A minibinder for a Geobacteraceae plasmid stabilization protein

The target is a plasmid stabilization protein from Geobacteraceae: MNIRFLEPAQNELDDAFDWYEMEQSGLGHRFLAEIQSALKRITVFPDSCSVIAPGLRRCMTRKFPYILVYGVERDTVIVVAVAHMHRRPRYWQGR

The starting binder is: SDEDWEEIMEAFIERLKDIGEIWAEIRKNSGGEKNKELFEILEERVEEFWEEFDEMWEEFEKKQ

Predicted complex (target, then binder):
């Protein structure tokens, strides 16, 4: 299966990566690795995550407190949202 | 507080149900020219959702 991010989800991912890299060099790459690991689990077990609406699911990452909201269209996992479980979206802009 | 977080998560999930309706339309029209337009609408709704969610979170922070 292929993986594709909607623009808002890609922006959240990029901003979170930059945030973690500012905290510590290399931490953003660990964050990305956790996201990739979660996406691999989704592509192998697309029905294993909680349903939030018909055809739309959420999956929690393990080492970072993030939720991936996704759906499957044809043979592609479409990532709709990347959200921090304990902070508002784009929380670094309001610092 | 856990109660404030639960209210925020309930609003988040409820708003995602609205997004799910657009997603269902995309699945009905898979492979059609209308899908590009529907994906653009979906992206706009997700962006609007984040803006609304940020405003709601900001109001909770003021109450803390």
């Amino acid at each position: 299966m292929n993986i594709r991010f909607l623009e808002p989800a890609q922006n959240e991912l990029d901003d979170a990566f930059d945030w973690y890299e500012m905290e510590q060099s290399g931490l953003g790459h660990r964050f990305l690795a956790e996201i990739q690991s979660a996406l691999k689990r989704i592509t192998v077990f697309p029905d294993s995550c909680s349903v939030i609406a018909p055809g739309l699911r959420r999956c929690m990452t393990r080492k970072f407190p993030y939720i991936l909201v996704y759906g499957v269209e044809r043979d592609t996992v479409i990532v709709v949202a990347v959200a921090h479980m304990h902070r508002r979206p784009r929380y670094w802009q309001g610092r | 507080s856990d109660e404030d977080w639960e209210e925020i998560m309930e609003a988040f999930i409820e708003r995602l149900k609205d997004i799910g309706e657009i997603w269902a339309e995309i699945r009905k029209n898979s492979g059609g020219e209308k899908n590009k337009e529907l994906f653009e609408i979906l992206e706009e709704r997700v962006e609007e959702f984040w803006e609304e969610f940020d405003e709601m979170w900001e109001e909770f922070e003021k109450k803390q």

All structures and outcomes here are computed, not measured.

The first variant pairs M9L in the binder's first helix with E47D in its second. M9 grazes the target's I67, and E47 forms a salt bridge with the target's R90. Computed binding goes down, and the complex cannot be modelled reliably. The shorter aspartate may fall short of R90, but either mutation could be responsible.

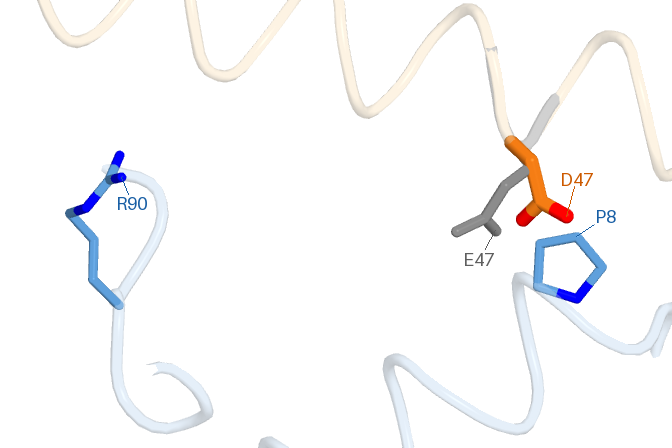
E47D near the target's P8 and R90, with the old side chain gray, the new one orange and target residues blue. Throughout, dashed lines are the polar contacts of just the one model drawn; the text counts only contacts that most of the models share.

E58A and E61R replace two second-helix glutamates that brush the target's R88. The pair is predicted to diminish binding, and the binder's placement becomes uncertain. Removing negative charge and adding positive charge beside an arginine may be unfavorable.

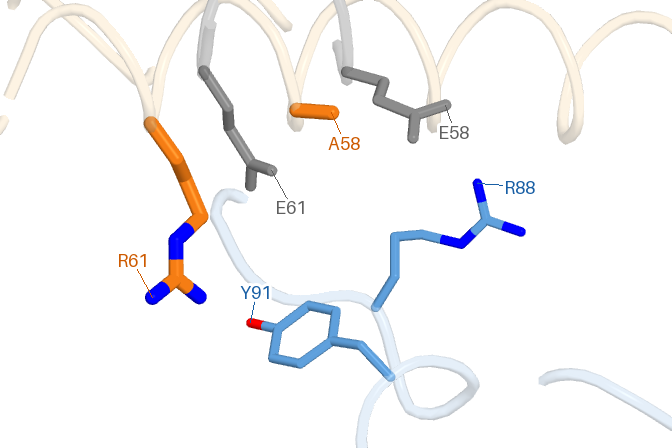
E61R and E58A near the target's R88 and Y91.

A24Q lengthens a first-helix residue that has no steady contact with the target. Computed binding falls. No dependable model emerges, so contacts offer no explanation.

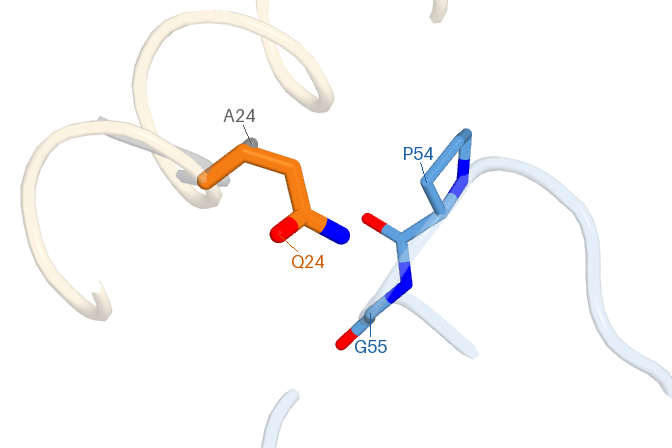
A24Q near the target's P54 and G55.

V46Y, F53I and E61Q alter the second helix, where V46 rests on the target's P8, F53 rests on its P89 and E61 skims its R88. Together they are predicted to diminish binding. The arrangement is uncertain, though tyrosine may be too bulky for the valine's place.

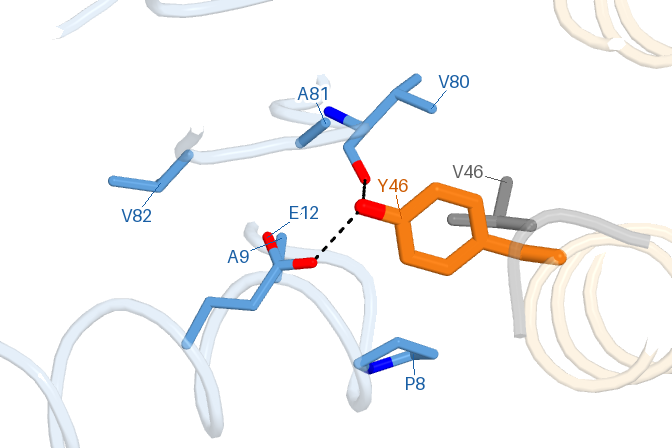
V46Y near the target's P8, A9, E12, V80, A81 and V82.

W5F and I19N change the first helix. W5 lies against the target's M85 and H86, while I19 lightly touches its L56 and V80. Computed binding drops, again without a reliable structure. A polar amide may suit that nonpolar patch poorly. The starting design remains the best so far.

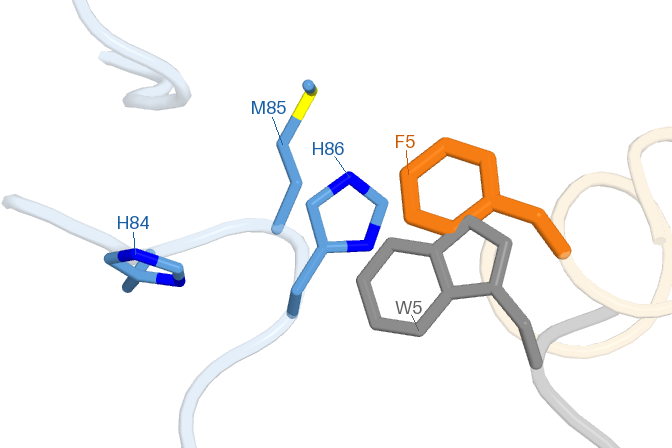
W5F near the target's H84, M85 and H86.

The next variant combines I19L, N35R and F53Y. I19 grazes the target's L56 and V80, N35 grazes its E73, and F53 lies on its P89. This set is predicted to boost binding and is carried forward. L19 and Y53 keep their predecessors' contacts, while R35 forms a salt bridge with E73 and leans on the target's R74. The bridge plausibly helps despite the like charges of the target's R4 and R74, but no mutation is tested alone.

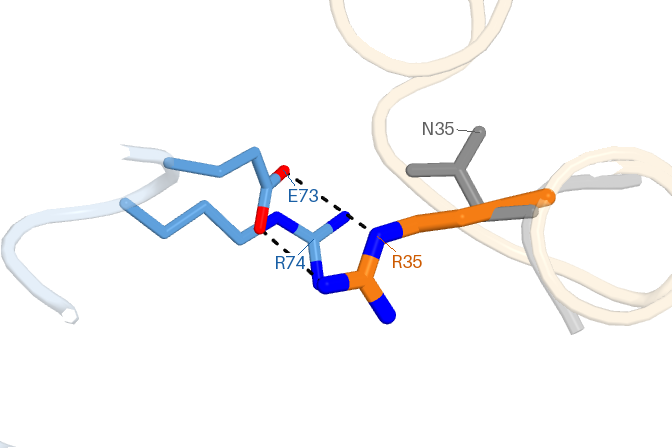
N35R near the target's E73 and R74.

E47R reverses the charge of a binder residue that now rests on the target's P8. Computed binding goes up, and the mutation is kept. R47 still touches P8 and adds a salt bridge with the target's E7, while the binder's F39 gains contact with the target's R4. A positive charge probably suits this spot because E7 already has the binder's acidic E43 nearby.

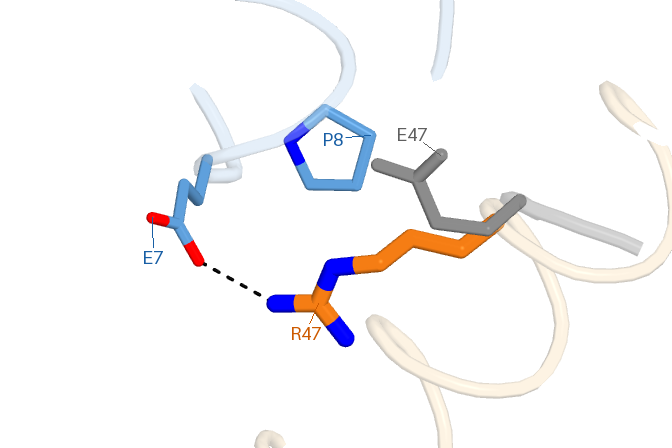
E47R near the target's E7 and P8.

S30A and Y53W come next. S30, in the binder's loop, shares a backbone hydrogen bond with the target's R74, and Y53 lies on the target's P89. Computed binding falls sharply. Both contacts survive, and although the binder's F39 leaves the target's R4, the contacts do not explain so large a loss.

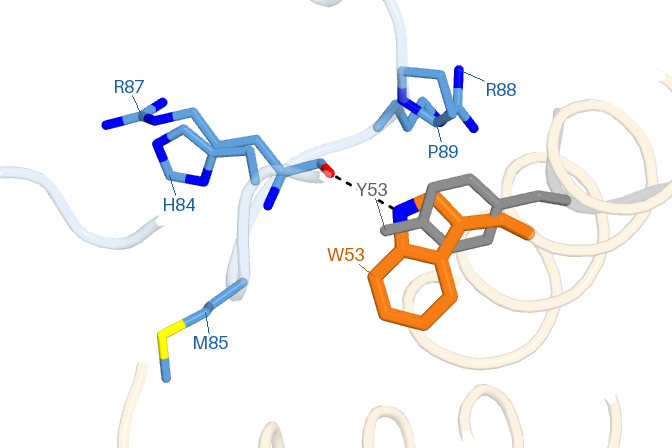
Y53W near the target's H84, M85, R87, R88 and P89.

L16V shortens a first-helix side chain that touches the target's V69. It is predicted to diminish binding greatly in this design. V16 touches both I52 and V69 on the target, and the binder's F39 again loses the target's R4. The smaller residue may shift how the helices sit, but the cause is unclear.

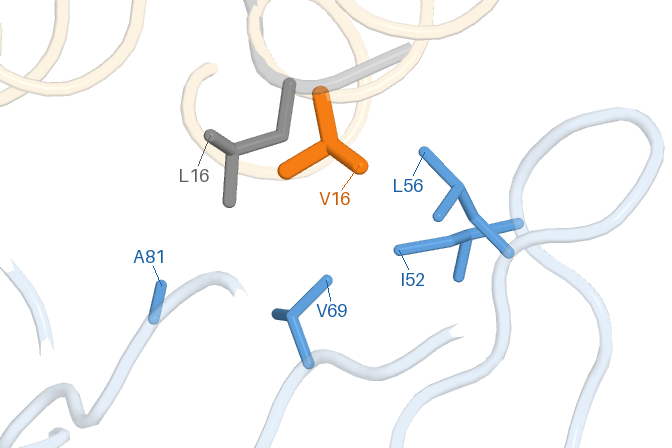
L16V near the target's I52, L56, V69 and A81.

I26K, S30D and R35N change the region around the binder's loop. I26 rests on the target's E73, S30 has its backbone bond to the target's R74, and R35 pairs with E73. Computed binding goes far down. K26 and D30 make no steady contact, N35 only brushes E73 and R74, and the binder's W23 trades its hydrogen bond to the target's G55 backbone for one to E73. The mutations probably loosen this whole patch.

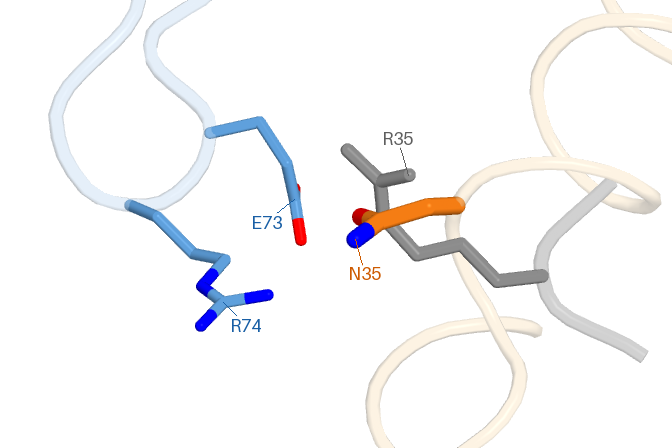
R35N near the target's E73 and R74.

L19E and E43L affect one helix each. L19 skims the target's L56 and V80, while E43 lies on its L6 and P8 and hydrogen-bonds to its E7 backbone. A large drop in binding is predicted, with no trustworthy placement. Glutamate may be costly beside nonpolar residues, and a leucine side chain cannot make the hydrogen bond.

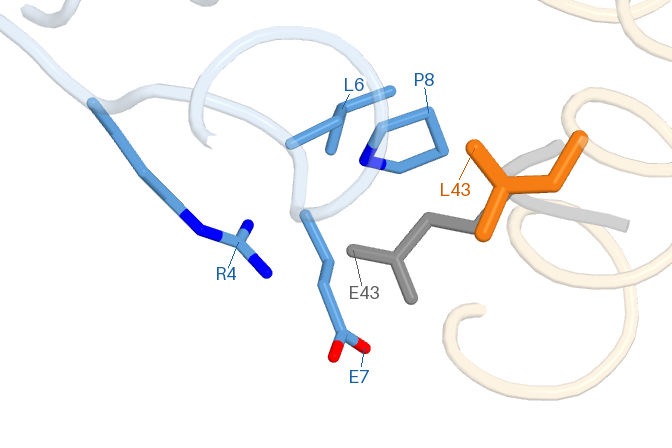
E43L near the target's R4, L6, E7 and P8.

L16Y and R47N replace the binder's leucine on the target's V69 and its arginine on the target's E7 and P8. Computed binding plunges, and the geometry is left in doubt. Tyrosine may crowd its site, and asparagine cannot form the salt bridge, but their effects cannot be separated.

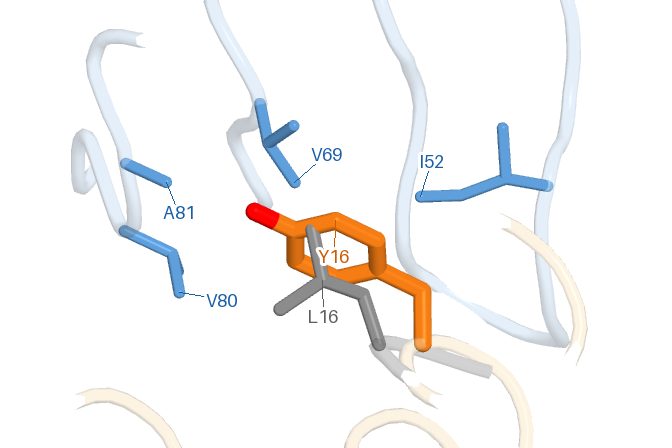
L16Y near the target's I52, V69, V80 and A81.

W5L is tried with A24Q. The binder's W5 rests on the target's H86, and A24 has no lasting contact. The pair is predicted to boost binding and gives the best design so far. L5 only grazes H86, whereas Q24 lies on the target's P54 and hydrogen-bonds to its backbone. That bond may help, yet A24Q alone lowered computed binding in the starting design, so its value seems to depend on the other residues.

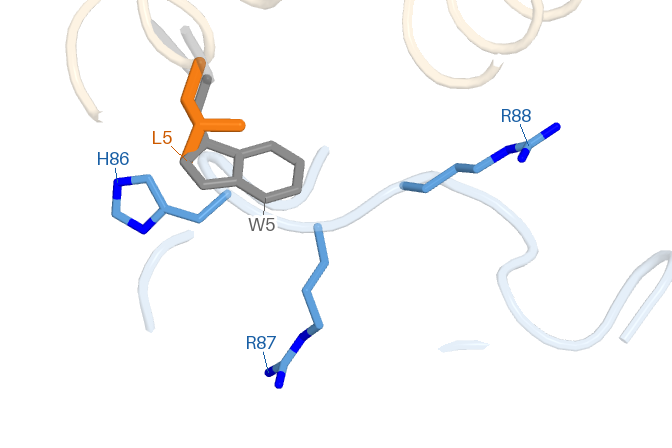
W5L near the target's H86, R87 and R88.

Q24F replaces the binder's new glutamine, with its hold on the target's P54, by an aromatic residue. Computed binding stays about level, and Q24 is retained. F24 has no steady target contact, which suggests that the P54 interaction is dispensable.

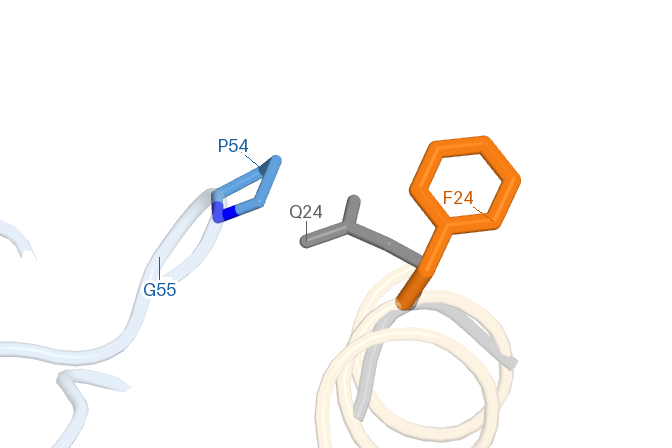
Q24F near the target's P54 and G55.

R47Q and D54L remove two second-helix charges. R47 pairs with the target's E7 and touches its P8, and D54 pairs with its R88. Predicted binding is essentially unchanged, and neither mutation is kept. Both new side chains settle against the target's W92, so fresh packing may offset the lost salt bridges.

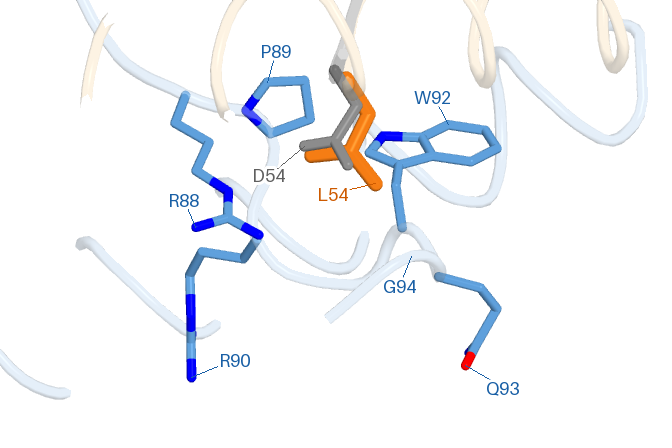
D54L near the target's R88, P89, R90, W92, Q93 and G94.

Q24M accompanies E43K. The binder's Q24 hydrogen-bonds to the target's P54 backbone, and E43 bonds to the target's E7 backbone while lying on L6 and P8. This variant is predicted to diminish binding severely. Both replacements keep the packing but lose the hydrogen bonds. Since Q24F was tolerated, E43K is the likelier cause, even though it removes a like charge beside E7.

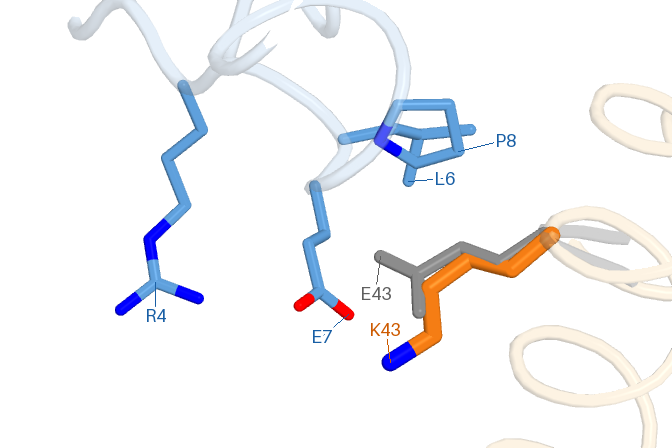
E43K near the target's R4, L6, E7 and P8.

L16V is tried with W50N. The binder's L16 touches the target's V69, and W50, in the second helix, spreads over the target's E12, V82, A83 and P89. Computed binding rises, and both mutations are kept. V16 touches I52 and V69, while N50 touches only E12. The binder's V46 gains the target's V80, and its Y53 moves from P89 to A83. Removing the bulky tryptophan may let the helices reseat in a way that accommodates V16, although W5L and A24Q have also been added since L16V was tried alone.

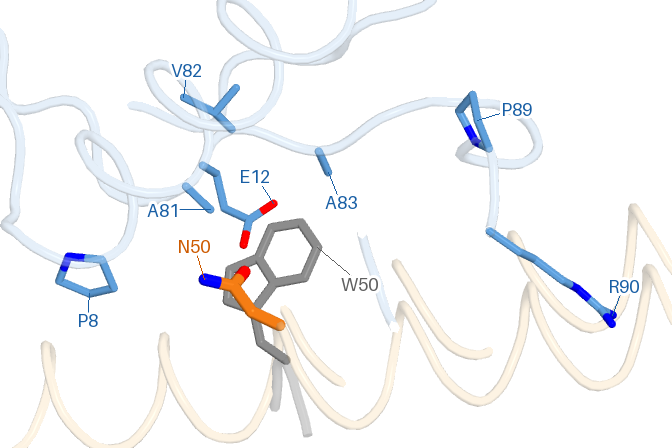
W50N near the target's P8, E12, A81, V82, A83, P89 and R90.

This variant is the best overall. It carries W5L, L16V, I19L, A24Q, N35R, E47R, W50N and F53Y, has a confidently modelled interface, and is predicted to bind far better than the starting design.

Its sequence is: SDEDLEEIMEAFIERVKDLGEIWQEIRKNSGGEKRKELFEILEERVREFNEEYDEMWEEFEKKQ

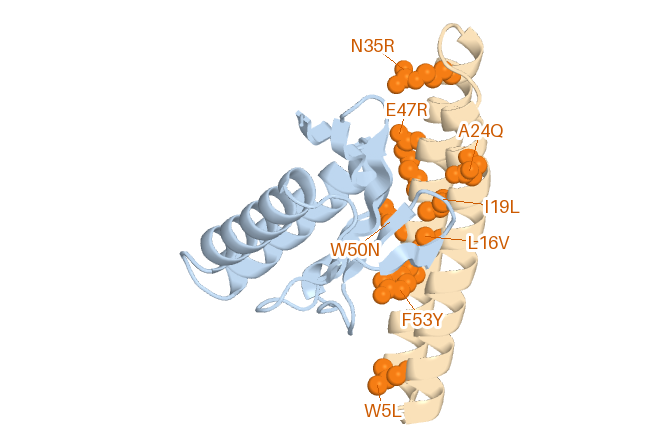
The final complex, with the target pale blue, the binder pale orange and side chains that differ from the start as orange spheres.

The predictions favor nonpolar side chains across the target's strands. The binder's F12 and V16 cover the target's I52, I67 and V69, and W23 spans L56, I78 and V80 while bonding to the G55 backbone. Binder residues F39, L42 and V46 cover the target's L6 and P8, and the aromatic F49, Y53 and W57 follow the target from A83 to H86. Several of these, including F12 and W23, were never varied, so their importance is inferred from contacts.

Around this core, the predictions favor glutamate at binder position 43 for the target's E7 backbone, arginine at 35 for its E73, and arginine at 47 for its E7, although that last bridge appears replaceable. Position 24 has some latitude. They disfavor polar residues at 19, tyrosine at 16 or 46, and disruption of the contacts around the binder's loop, though each warning comes from combined mutations. Side-chain size is best judged in context, as valine at 16 is favored only in the design that also has the smaller residue at 50.